# A minibinder for a Streptococcus pyogenes pyrophosphokinase

The target is 2-amino-4-hydroxy-6-hydroxymethyldihydropteridine pyrophosphokinase from Streptococcus pyogenes serotype M3.

Target sequence: MTIVYLSLGTNMGDRAAYLQKALEALADLPQTRLLAQSSIYETTAWGKTSQADFLNMAYQLDTQLTAADFLKETQAIEQSLGRVRHEKWGSRTIDIDILLFGEEVYDTKELKVPHPYMTERAFVLIPLLELQPDLKLPPNHKLLRDYLAALDQSDITLFSAQ

Starting binder: SILLEYYKDGTLQEGQYFLARLLAKMSPEDFEAFIRDLERLAREHPEHREAYEEIIELSKFVREKLEKMPEARERFARQ

The two are predicted to dock like this:
């Protein structure tokens, strides 16, 4: 059994409904169960004025799947929810990123865990640290809250409390 | 380049955030040079032309929004 942390983001359509659909699909994965979910946060979008702001949240799961098989499942969920609409660069209706997979470290073309740049993104760390404030980054074991303390958080607001 | 990596492997949200940090530090002259460099790369690497054109388009939107939000621009420039 491995503890997995995910980051979810969306800025298209009924954003809260897409987050809920992703949660339901993740909870239905084989050998996997949802342990916790964060509040939903809203983060400023920096694209076209017609684009909605992003909703972000984190999930904590417990799985017997390998990291590679878990990635295939999350990619299938993204495709299923994004097949309603496809656009270039960020045209997916939902993004599901594996942040941490236990203490495991992968740096291959297909799989990067811990997720690259997660320590530089307040919109990732705020929901994640709601779930586990003392979380450490493998393999250096530095506290993720110390990375968050160095980041500007001003474009992130609570959308829906958990 | 790092921009192609964000386009290829990153989310729209990650790309916008990266560009906001990068572009907040640029003078008008630096931004014009940045766009010209991307246009040159698009011509030199036709296999990546579409990616570079989309990065150019997004960069212009991000730059425009930063100019309208000077406090946010200052915060990004410090990161």
């Amino acid at each position: 059994m491995t503890i997995v942390y995910l980051s979810l983001g969306t800025n298209m359509g009924d954003r809260a409904a897409y987050l809920q659909k992703a949660l339901e699909a993740l909870a239905d994965l084989p050998q996997t169960r949802l342990l916790a979910q964060s509040s939903i946060y809203e983060t400023t979008a920096w694209g076209k004025t017609s684009q909605a702001d992003f909703l972000n949240m984190a999930y904590q799961l417990d799985t017997q799947l390998t990291a590679a098989d878990f990635l295939k499942e999350t990619q299938a969920i993204e495709q299923s929810l994004g097949r309603v609409r496809h656009e270039k660069w960020g045209s997916r209706t939902i993004d599901i990123d594996i942040l941490l997979f236990g203490e495991e470290v992968y740096d291959t073309k297909e799989l990067k865990v811990p997720h690259p740049y997660m320590t530089e993104r307040a919109f990732v760390l705020i929901p994640l640290l709601e779930l586990q404030p003392d979380l450490k980054l493998p393999p250096n074991h530095k506290l993720l809250r110390d990375y968050l303390a160095a980041l500007d958080q001003s474009d992130i607001t609570l959308f829906s409390a958990q | 380049s790092i921009l192609l990596e964000y386009y290829k492997d990153g989310t729209l949200q990650e790309g916008q955030y990266f560009l906001a940090r990068l572009l907040a530090k640029m003078s008008p002259e630096d931004f014009e040079a940045f766009i010209r460099d991307l246009e040159r790369l698009a011509r030199e690497h036709p296999e990546h032309r579409e990616a570079y054109e989309e990065i150019i388009e997004l960069s212009k939107f991000v730059r425009e929004k930063l100019e309208k939000m000077p406090e946010a621009r200052e915060r990004f420039a410090r990161q």

All structures and binding outcomes here are computed predictions, not laboratory measurements.

## Binder helix 2 and the preceding loop

Binder Q13, in helix 2, lies against target F54 and F123 and hydrogen-bonds to target N56. Is Q13->Y a good or bad idea for binding?

A bad idea: predicted binding drops sharply, and the variant has no reliable pose. A bulky ring probably cannot fit where the slimmer amide makes its hydrogen bond. The starting design remains the parent, the best design so far.

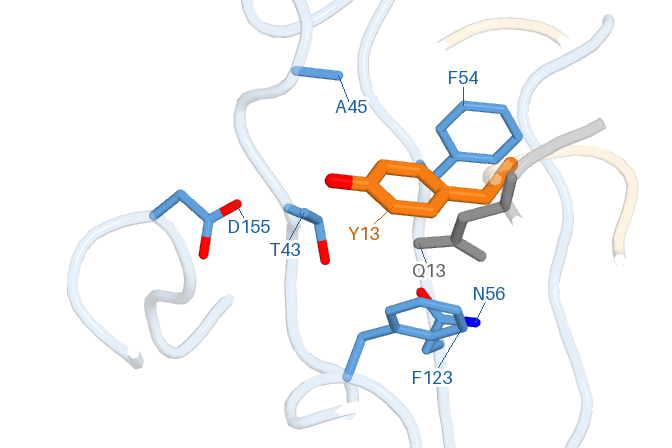
Q13->Y near target F54, N56 and F123, with the old side chain gray, the new one orange and target residues blue. Only one of the repeated predictions is pictured each time, with dashes for its possible hydrogen bonds; the text counts only contacts that most of the models share.

Binder T11, in the loop, touches target D95, while Y17 in helix 2 rests on target R121 and F123. Suppose T11->K + Y17->A is said to impair recognition. Is that true?

True, predicted recognition slips slightly, so the parent stays. K11 forms salt bridges with target D95 and D97 but sits against the like-charged R92, and A17 only grazes target F123. Repulsion or lost ring packing may outweigh the new bridges.

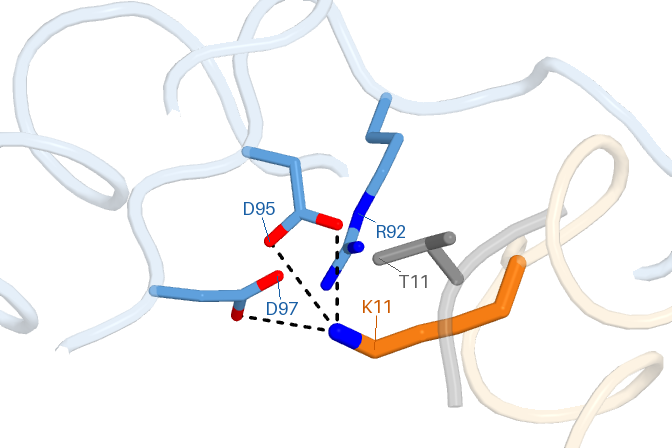
T11->K with target R92, D95 and D97.

## Around target K88 and F123

Binder E54, in helix 4, leans on target K88 and forms a salt bridge with it. Can you tell whether E54->V improves or worsens binding?

Neither; the prediction looks neutral, and the parent is kept. V54 packs against target W89, and binder Y7 gains a hydrogen bond to the backbone of target E87. These contacts may offset the lost bridge.

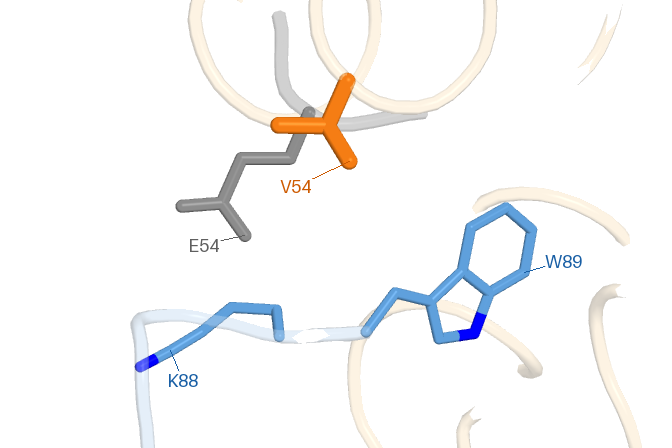
E54->V with target K88 and W89.

Binder E14, in helix 2, sits near the like-charged target D97. R75, in helix 5, makes a salt bridge to target D152 and a hydrogen bond to target S154. True or false: E14->L + R75->N binds less tightly than the parent?

False; predicted binding is roughly equal, and neither change is kept. The binder takes a different pose, with L14 against target R121 and F123 and N75 lacking a steady partner. Relief of repulsion may balance the loss of the arginine's bonds.

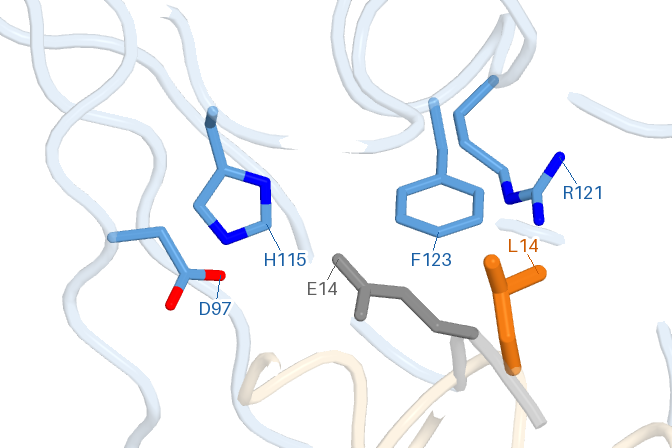
E14->L with target D97, H115, R121 and F123.

In binder helix 2, Q13 hydrogen-bonds to target N56 and Q16 to the backbone of target W46, and both touch target F54. Binder F76, in helix 5, rests on W46. Is Q13->N + Q16->V + F76->I a stronger or weaker binder than the parent?

Far weaker in the prediction, so it is set aside. No trustworthy pose emerges. Asparagine may be too short and valine has no side-chain hydrogen bond to offer, but no single change can be blamed.

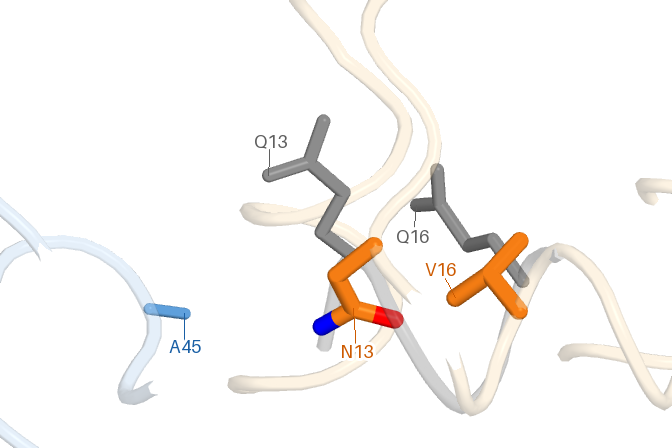
Q13->N + Q16->V with target A45.

Binder E50, in helix 4, contacts target K88 through packing and a salt bridge. How about E50->Q, good idea or bad?

Neither, really. Predicted binding holds steady, and the parent stays. Q50 just brushes target E87, while binder Y6 and the K8 backbone gain hydrogen bonds to target E120 and K88, respectively. This salt bridge, too, seems dispensable.

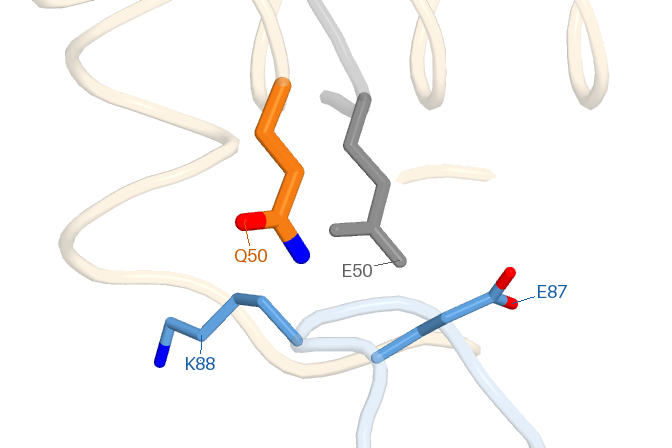
E50->Q with target E87 and K88.

## In and around the target's tryptophan loops

Binder F61, in helix 4, lies on target G47 and K48. Binder D9 in helix 1 and E64 in helix 4 have no lasting target contact. The claim is that D9->Y + F61->D + E64->A impairs recognition. True?

Not true; predicted recognition improves, and this variant becomes the parent. D61 still touches target G47 and K48, while Y9 and A64 make no steady contact. Binder Q16 adds a hydrogen bond to the G47 backbone, and binder E57 forms a salt bridge with K48. An acidic surface plausibly suits that lysine, though this round isolates none of the changes.

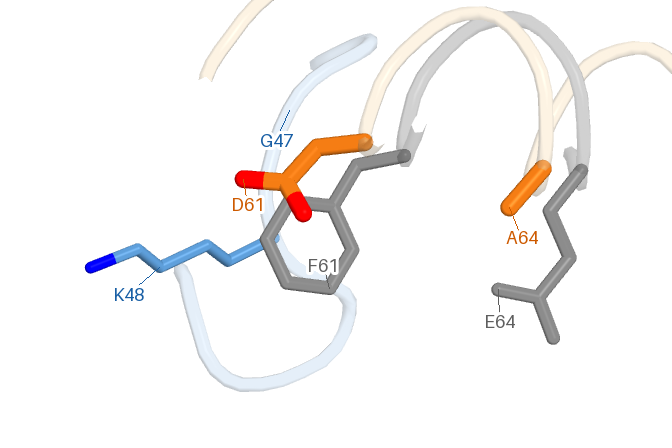
F61->D + E64->A with target G47 and K48.

Binder Y7, in helix 1, touches target K88 and W89. Q16 bonds to the backbone of target W46 and G47, and L66 in helix 4 rests on W46. Does Y7->Q + Q16->V + L66->W improve or worsen binding?

It greatly worsens predicted binding and is dropped. The model cannot place this binder with confidence. Q16->V appears again in a large loss, hinting that the glutamine matters, but removing the Y7 ring or crowding target W46 could also be responsible.

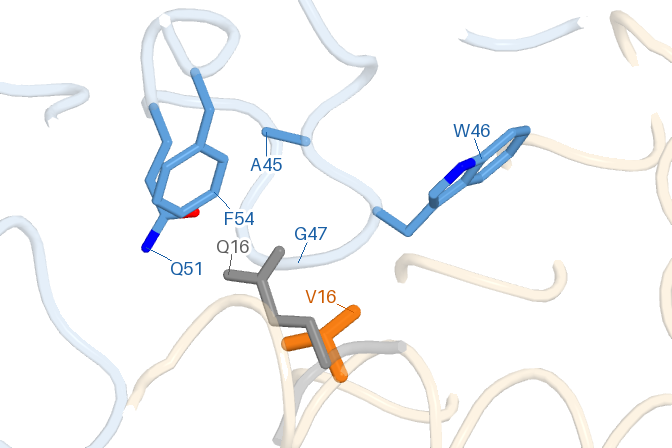
Q16->V with target W46, G47 and F54.

Binder L12, in helix 2, touches target F54 and W89. In helix 4, L58 meets target W89 and L66 meets target W46. True or false: L12->Y + L58->M + L66->M binds less tightly than the parent?

True, it is predicted to bind less tightly, so the parent stands. Both methionines keep their tryptophan partners, and Y12 reaches further, hydrogen-bonding to target Q51. However, binder T11 loses target D95, and binder Q16 loses target F54. The larger ring may displace its neighbours, so added contacts need not mean a better fit.

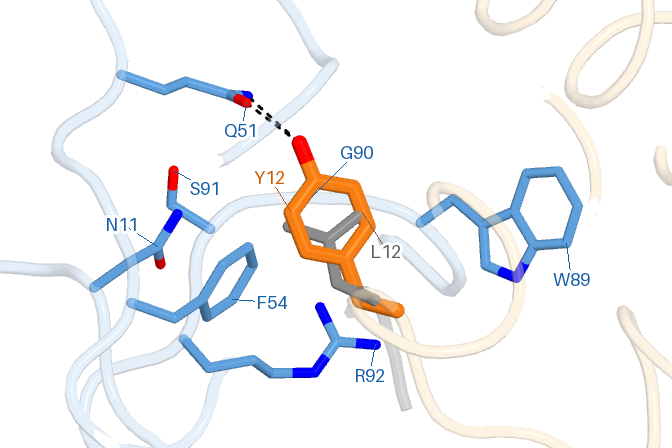
L12->Y with target Q51, F54, W89 and R92.

In binder helix 4, L58 sits against target W89, while K65 lies along target W46 and hydrogen-bonds to the backbone of target A45. Is L58->W + K65->L stronger or weaker than the parent?

Much weaker, the model predicts, and it is not kept. There is no dependable pose to inspect. Tryptophan may be too large beside target W89, and leucine cannot reproduce the lysine's hydrogen bond.

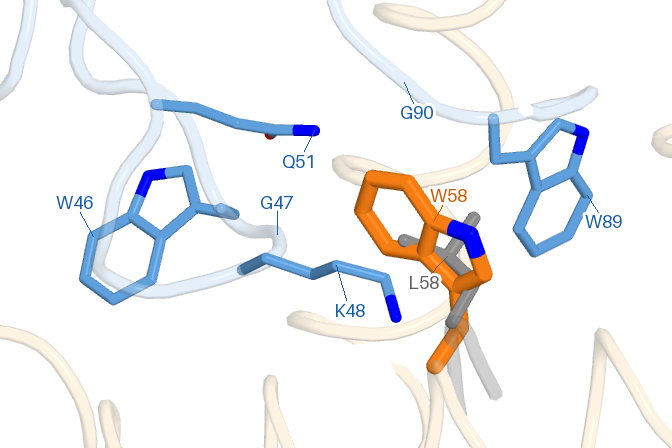
L58->W with target W46, Q51 and W89.

Binder K8, in helix 1, has no steady target partner, and K68 in helix 4 only skims target T49. Is K8->E + K68->S a good or bad idea for binding?

A good idea: predicted affinity rises slightly, making this the parent. Neither new residue holds a target contact, though binder A20 now touches target W46. The contacts do not clearly explain the gain.

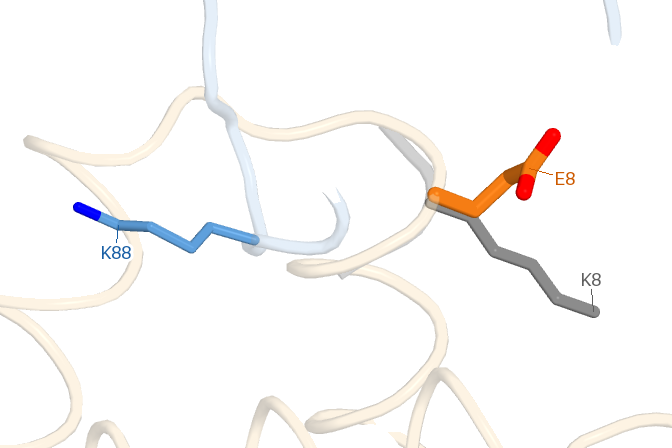
K8->E with target K88.

Binder I2, in helix 1, hardly reaches target Y117. In helix 4, I55 rests on target W89, and D61 on target G47 and K48. Is it true that I2->L + I55->L + D61->L would impair recognition?

True, predicted recognition suffers badly, and the parent is retained. No convincing pose is found. Losing the acid near target K48 may matter, as may the altered side-chain branching against W89.

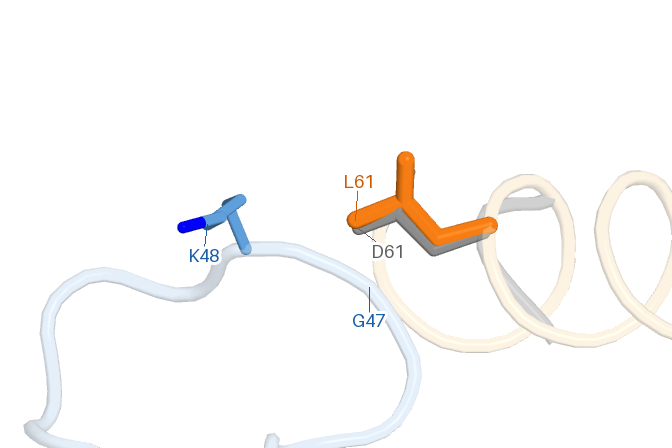
D61->L with target G47 and K48.

## Beside target R121 and W46

Binder Y17, in helix 2, lies against target R121 and F123. Can you tell whether Y17->H improves or worsens binding?

It improves predicted binding and is carried forward. H17 keeps both contacts and adds a hydrogen bond to target R121, while the backbone of binder E5 bonds to target Y117. Histidine seems to supply a well-placed polar atom while preserving the ring packing that alanine gives up.

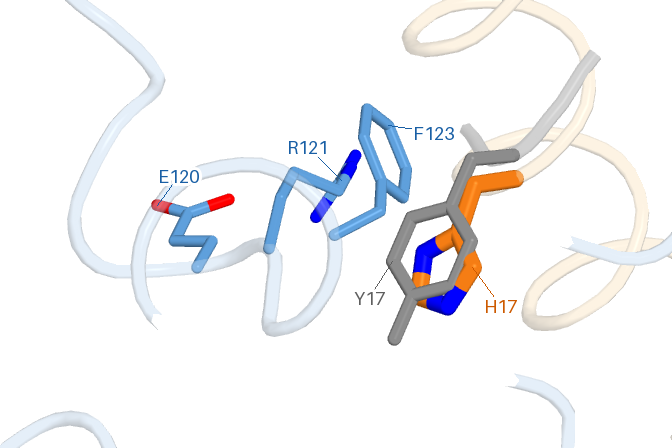
Y17->H with target E120, R121 and F123.

Binder M69, in the loop after helix 4, touches target W46. True or false: M69->F binds less tightly than the parent?

False; computed binding is about equal, and methionine stays. F69 also rests on target W46, with some contacts shifting along binder helix 1. Either hydrophobic side chain appears able to cover this ring.

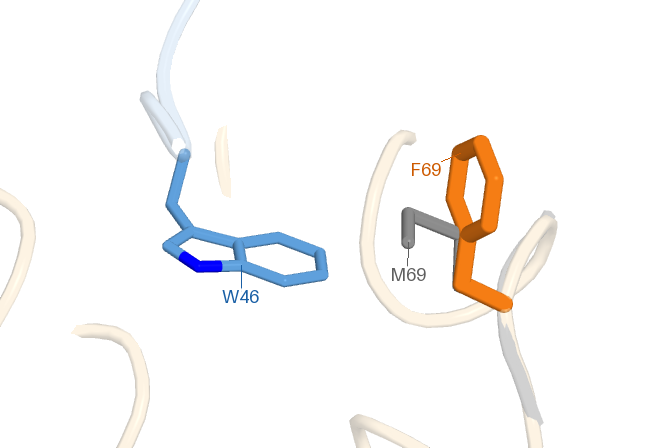
M69->F with target W46.

## The whole interface

The best design carries K8->E + D9->Y + Y17->H + F61->D + E64->A + K68->S. It is predicted to bind far better than the start, with moderate confidence in the modelled interface.

Final binder: SILLEYYEYGTLQEGQHFLARLLAKMSPEDFEAFIRDLERLAREHPEHREAYEEIIELSKDVRAKLESMPEARERFARQ

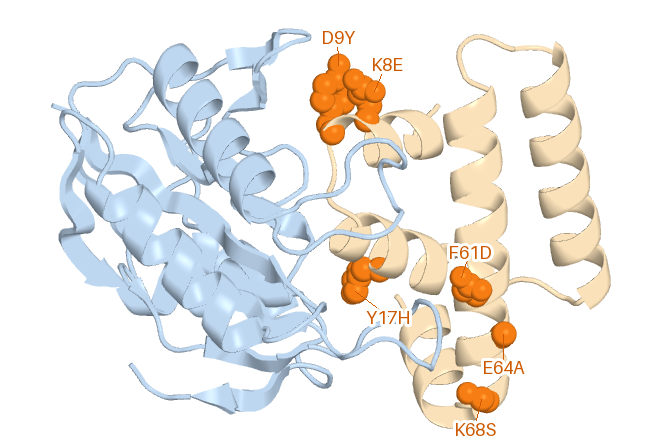
The final complex, with the target pale blue, the binder pale orange and side chains that differ from the start as orange spheres.

The predictions favor a binder that covers both target tryptophans with mostly hydrophobic side chains. Binder Y6, Y7, L12, I55 and L58 surround W89, while K65, L66, M69, A72 and F76 meet W46. In helix 2, they favor glutamine at 13 for target N56, histidine at 17 for target R121, and probably glutamine at 16 for the backbone of target W46 and G47. Acidic residues at binder 57 and 61 appear to suit target K48, although that evidence comes from combined changes.

Binder positions 50, 54 and 69 tolerate the single replacements tried. The predictions argue against tyrosine at 13 and, less certainly because other changes came along, against valine at 16, large rings at 12 or 58, and leucine at 61.